The binder covers a mixed patch of a bacterial YCII-related domain-containing protein: a methionine-rich helix, the edge and face of a neighbouring sheet, and a polar rim of loops and short helices. The starting design, an 87-residue minibinder, lays its first helix along this patch, with support from its second and third. All structures and binding effects here come from computation, and none was measured.

Target sequence: MRVMVLVKATTESEAESAPPEWTAEMMQAMGRFNDDLREAGILLAAEGLQPSRHGKRVAFDGADRTVIDGPFAQTSELVAGYWLWEVRDMDEAVAWVKRCPNPMPVPSEIEIRPLYERRASD

Starting binder: SYASAILQLSAASDPEDLLRRMLSVWKENREMLKELIKAMGYSVSFREALLDSAEKVEEEGGERAERFFEFLAEFARRVEEELKRRR

Every change is made in the binder, and each mutant is built from and compared with the baseline, the best design up to that point.

## Position 28

Problem: What does E28->Y, in the second helix, do to binding?

Solution: The mutant is predicted to bind far more tightly. The glutamate forms a salt bridge with target R53 but sits close to the like charge of target E16. Tyrosine hydrogen-bonds to target E16, R53 and H54, and packs against E16, Q50 and H54. It probably helps both by removing repulsion and by covering the rim with its ring. This becomes the baseline.

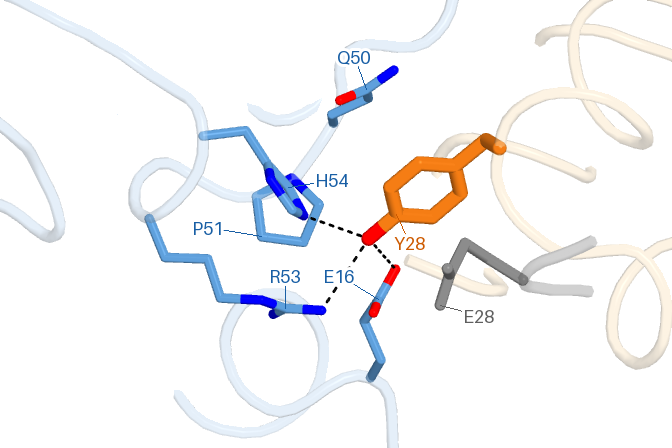
E28->Y near target E16, Q50, R53 and H54, with the old binder laid onto the new pose; in close-ups the old side chain is gray, the new one orange and target residues blue. Only one of the repeated predictions is pictured each time, with dashes for its possible hydrogen bonds; the description keeps to bonds found in a majority of the models.

## Position 21

Problem: How does R21->L, also in the second helix, fare?

Solution: It is expected to reduce affinity. Arginine donates a hydrogen bond to the backbone of target A46, whereas leucine has no side-chain donor and makes no lasting contact. Binder Q8 also loses its bond to the backbone of target G48. The strand edge seems to need polar partners, and R21 stays.

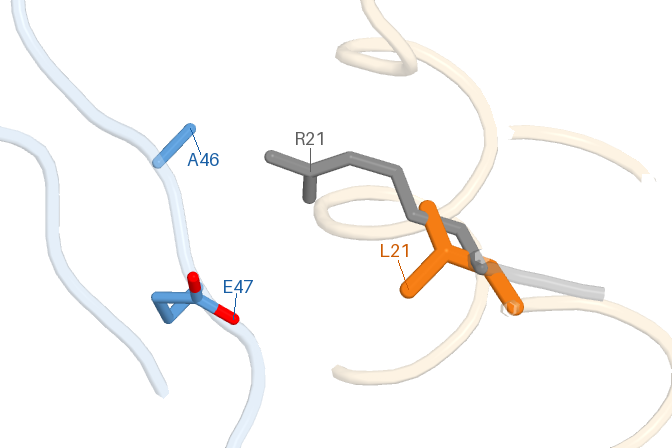
R21->L beside target A46 and E47.

## Position 4

Problem: Serine and glutamine are both polar. What follows from S4->Q in the first helix?

Solution: The modelled interface deteriorates. Serine rests against target G48 and hydrogen-bonds to the backbone of target L49. Glutamine touches G48, L49 and A80 but gives up that bond, perhaps because its polar end lies too far out. The baseline keeps S4.

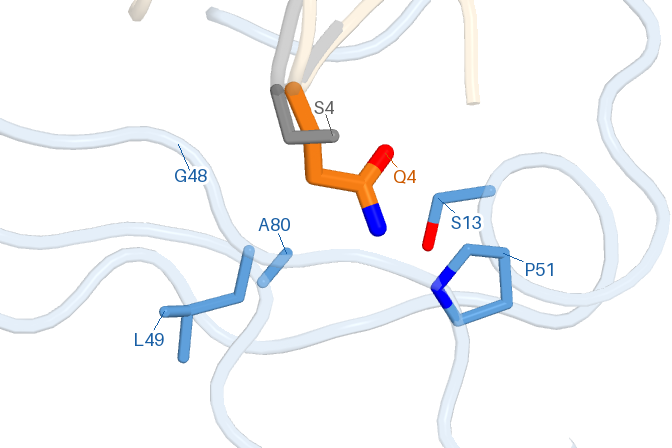
S4->Q with target G48, L49 and A80.

## Positions 1, 10 and 45

Problem: What is the combined effect of S1->A + S10->R + S45->E?

Solution: Together they are predicted to stabilize the complex. Binder A1 makes backbone hydrogen bonds with target S13 and A15 and packs on E16 and P51. At position 10, serine touches target M30 and bonds to N34; arginine instead lies along M27, M30 and G31 and bonds to the backbone of M27. Binder E45, like the serine before it, has no steady contact. The credit cannot be divided from this mutant alone, and all three changes enter the baseline.

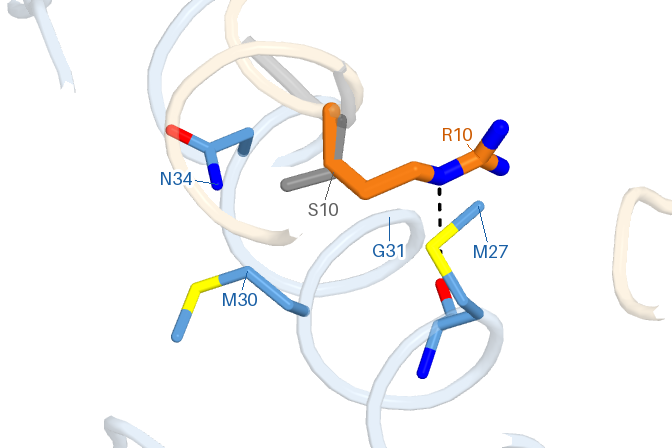
S10->R with target M27, M30, G31 and N34.

## Positions 13, 15 and 33

Problem: Does S13->R + P15->A + L33->A make a difference?

Solution: Predicted binding is essentially unchanged. Binder position 13, in the loop after the first helix, only grazes target R38 as serine, and R38 and L44 as arginine. Positions 15 and 33 make no sustained contact before or after. The baseline stands.

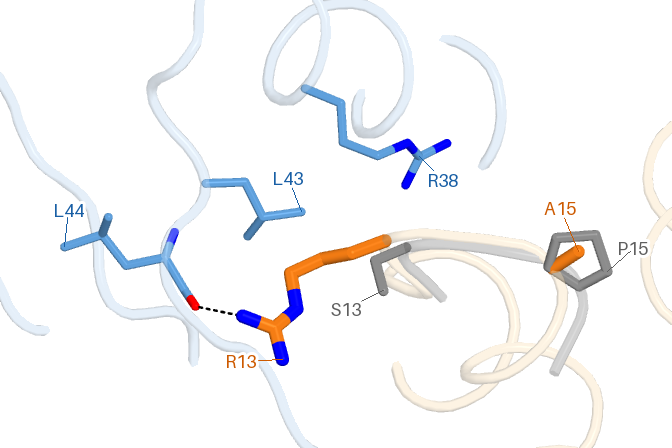
S13->R and P15->A, shown with target R38, L43 and L44.

## Position 10

Problem: What happens when R10->G removes a side chain from the first helix?

Solution: This mutant is expected to be a much weaker binder. Arginine's packing on target M27, M30 and G31 and its bond to M27 disappear, leaving only a backbone hydrogen bond to target N34. Lost coverage of the target helix is a likely cause, and glycine may also loosen the binder's own helix. R10 is retained.

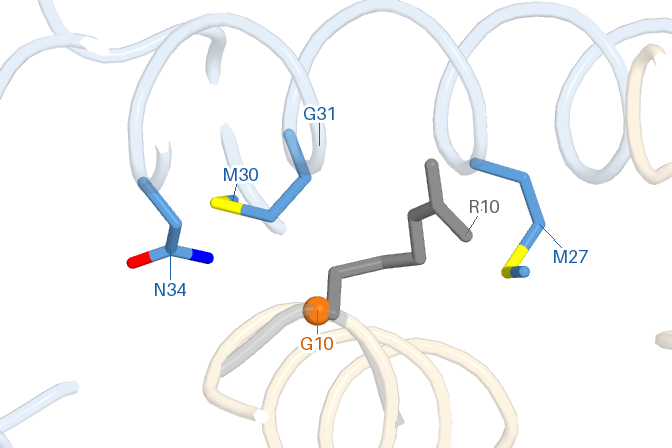
R10->G with target M27, M30, G31 and N34.

## Position 13

Problem: What does the binder change S13->R do on its own?

Solution: It leaves predicted affinity about the same. Serine and arginine both merely brush target R38, so the added charge apparently has little to act on. The change is not adopted here.

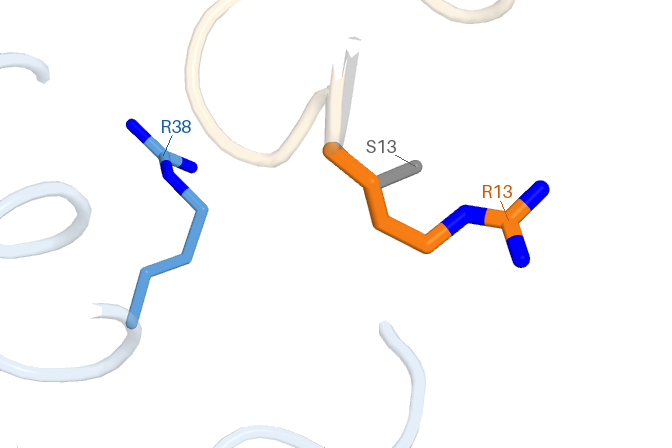
S13->R near target R38.

## Positions 13, 43 and 47

Problem: And what of S13->R + S43->D + R47->Y?

Solution: The modelled interface improves. Binder R13 still only skims target R38, and neither loop position 43 nor position 47 in the fourth helix has a steady target contact, before or after. The contacts do not explain the gain. Since S13->R alone is neutral, the other changes presumably contribute, singly or in combination. All three are carried forward.

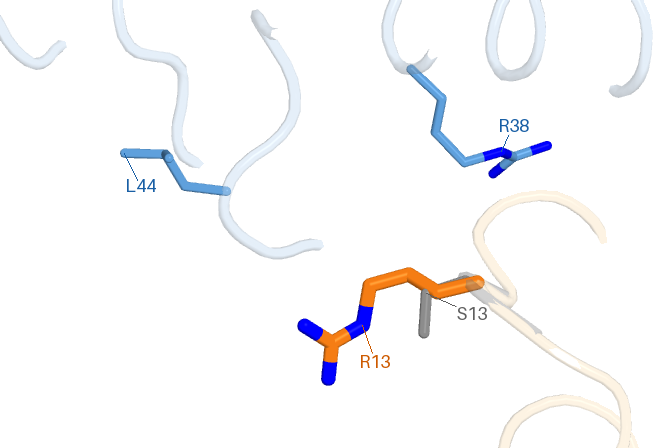
S13->R with target R38 and L44.

## Positions 6, 10 and 39

Problem: How does the hydrophobic set I6->F + R10->V + A39->L compare?

Solution: It is predicted to bind more weakly. Binder I6 packs on target W22, T23, M26, M27 and M30, while phenylalanine misses T23 and M26. Valine at 10 reaches only target M30 and loses arginine's bond to M27. Leucine at 39 keeps target M27 but loses A24. Greasier side chains evidently need not fit better, though no single change can be blamed. None is kept.

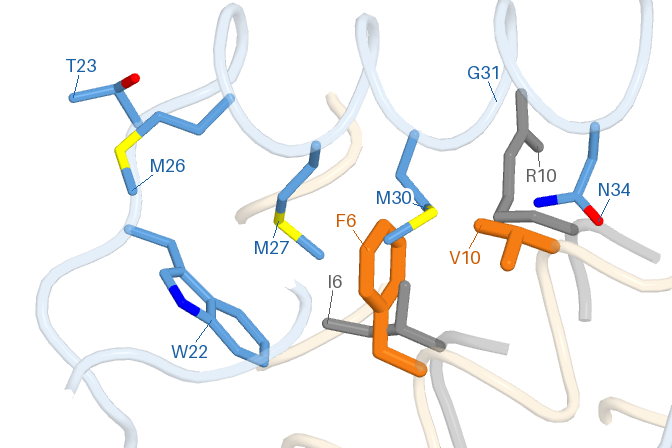
I6->F and R10->V against target W22, T23, M26, M27 and M30.

## Positions 1, 8 and 36

Problem: What comes of A1->F + Q8->N + L36->V?

Solution: The combination is expected to reduce affinity sharply. Binder F1 adds contact with target Q50 but loses the backbone bond to A15. Binder Q8 hydrogen-bonds to target E47 and the backbone of G48, which the shorter asparagine scarcely reaches, and binder R21 loses its bond to target A46. Position 36 touches target M27 either way. Broken bonds along the strand are a plausible cause, although not isolated here. The baseline is unchanged.

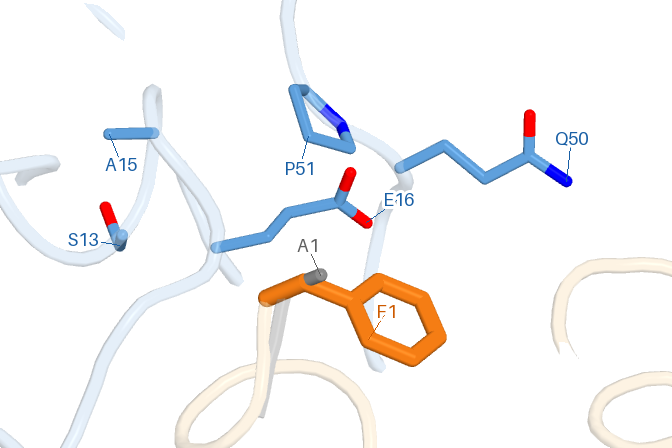
A1->F with target S13, A15, E16, Q50 and P51.

## Position 28 again

Problem: How does Y28->N, another uncharged polar residue, perform?

Solution: Asparagine is predicted to destabilize the complex. Tyrosine bonds to target E16 and H54 and packs on E16, Q50, P51 and H54, whereas asparagine offers just a hydrogen bond to Q50. This suggests that the ring's reach and surface matter, beyond the absence of negative charge. Y28 remains.

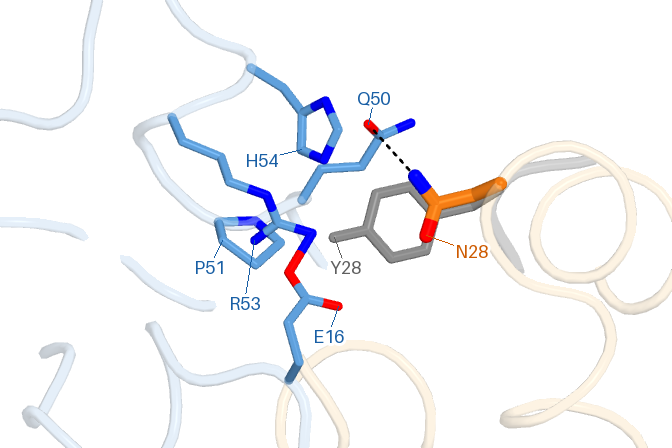
Y28->N with target E16, Q50, P51 and H54.

## Position 3

Problem: What does the large side chain of A3->W do in the first helix?

Solution: The mutant is expected to be a weaker binder. Alanine touches target M104, and tryptophan adds E12, S13, P20, W22 and P105. However, binder Y2 loses target E16, binder S4 loses target G48, and binder I6 loses target W22. The bulky ring may gain its contacts by displacing its neighbours. A3 is kept.

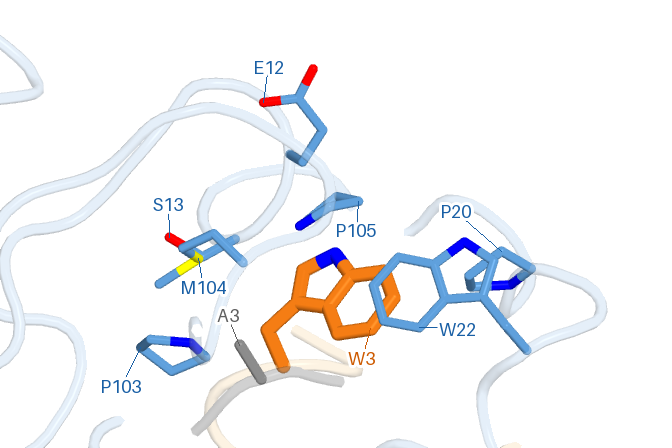
A3->W among target E12, S13, P20, W22, M104 and P105.

## Position 40

Problem: How does M40->Q, in the third helix, affect the complex?

Solution: The modelled interface deteriorates. Both residues pack on target M27, and glutamine adds a hydrogen bond to the backbone of target A24. Meanwhile binder Y2 loses target S17 and T23. A nonpolar partner may suit M27 better, with the new bond failing to repay the cost of stripping water from an amide. M40 stays.

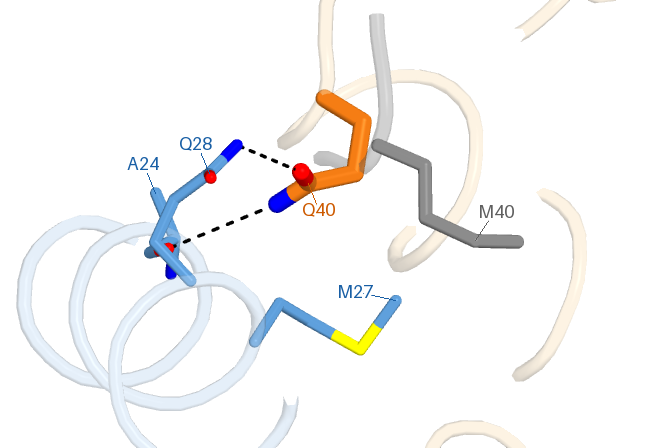
M40->Q with target A24, M27 and Q28.

## Positions 2, 10 and 21

Problem: Where does Y2->G + R10->Q + R21->N lead?

Solution: It is predicted to bind far more weakly. In the baseline, binder Y2 packs on target E16, S17, A18 and T23, R10 lies along the target helix, and R21 bonds to target A46 and forms a salt bridge with E47. The mutant has no reliable modelled placement, so its contacts cannot be read. Shortening these anchors together probably removes too much support, and the changes are dropped.

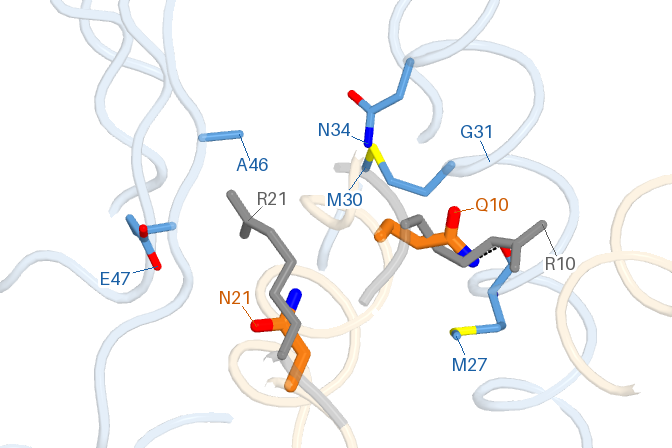
R10->Q and R21->N, shown with target M27, M30, G31, A46 and E47.

## Position 7

Problem: What is the effect of L7->E, midway along the first helix?

Solution: A large loss of affinity is expected. Leucine packs on the sheet at target G81, Y82 and W83, while the glutamate mutant cannot be placed with confidence. Burying a charge against this largely nonpolar surface is probably costly. The baseline keeps L7.

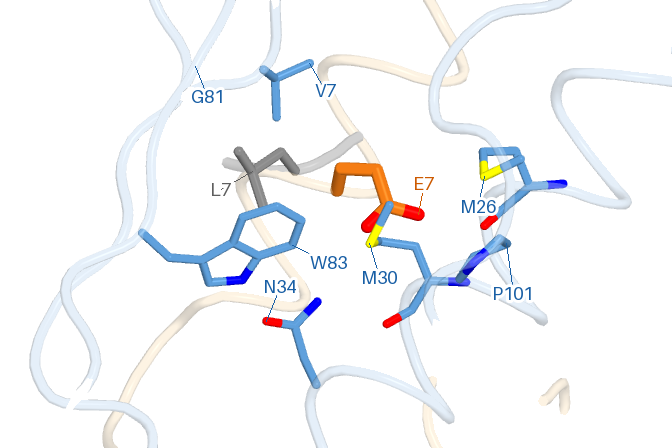
L7->E, with the mutant laid onto the earlier design's pose, near target V7, M26, M30, G81 and W83.

## Positions 3, 6 and 36

Problem: What results from A3->V + I6->V + L36->Q?

Solution: These changes are predicted to destabilize the complex greatly. In the baseline, binder A3 meets target M104, I6 spans the target helix from W22 to M30, and L36 packs on target M27. No dependable pose emerges for the mutant. Crowding at 3, lost packing at 6 and added polarity at 36 are all possible causes that cannot be separated. None is adopted.

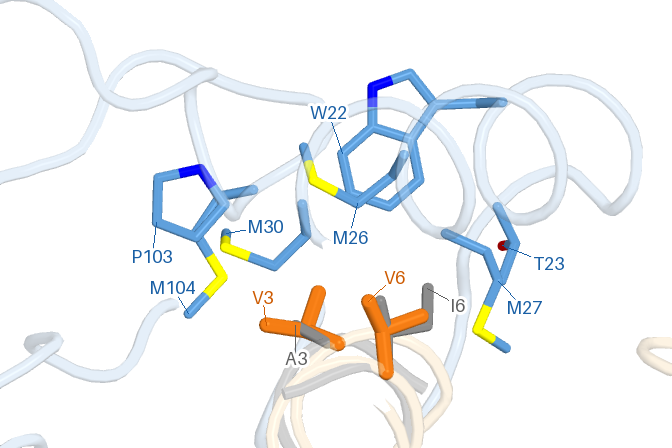
I6->V and A3->V, shown with target W22, M26, M27, M30 and M104.

## What the target wants

The best design carries S1->A + S10->R + S13->R + E28->Y + S43->D + S45->E + R47->Y. It is predicted to bind far more tightly than the starting design, with a confidently modelled interface.

Final binder: AYASAILQLRAARDPEDLLRRMLSVWKYNREMLKELIKAMGYDVEFYEALLDSAEKVEEEGGERAERFFEFLAEFARRVEEELKRRR

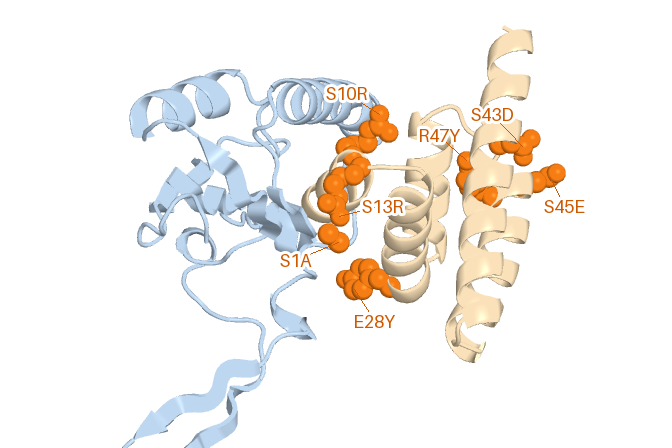
The whole final complex, with the target pale blue, the binder pale orange and side chains that differ from the start as orange spheres.

The predictions favor a nonpolar centre: binder L7 on the target sheet, and M40 against target M27. Binder I6, L36 and A39 also pack on that target helix, though they are changed only in groups. Small residues suit binder positions 3 and 4, with serine at 4 bonding to the target backbone.

Around this centre, the predictions favor side chains with reach: tyrosine at 28 across the polar rim, arginine at 10 along the target helix, and arginine at 21 at the strand edge. Binder Q8 on that strand and Y2 on the target's loop also appear useful, on evidence from combined changes only.

The models argue against charge at 7, glutamine at 40, bulk at 3 or 4, glycine at 10, leucine at 21, and glutamate or asparagine at 28. An added contact is no guarantee of better predicted binding, especially when neighbouring residues lose theirs.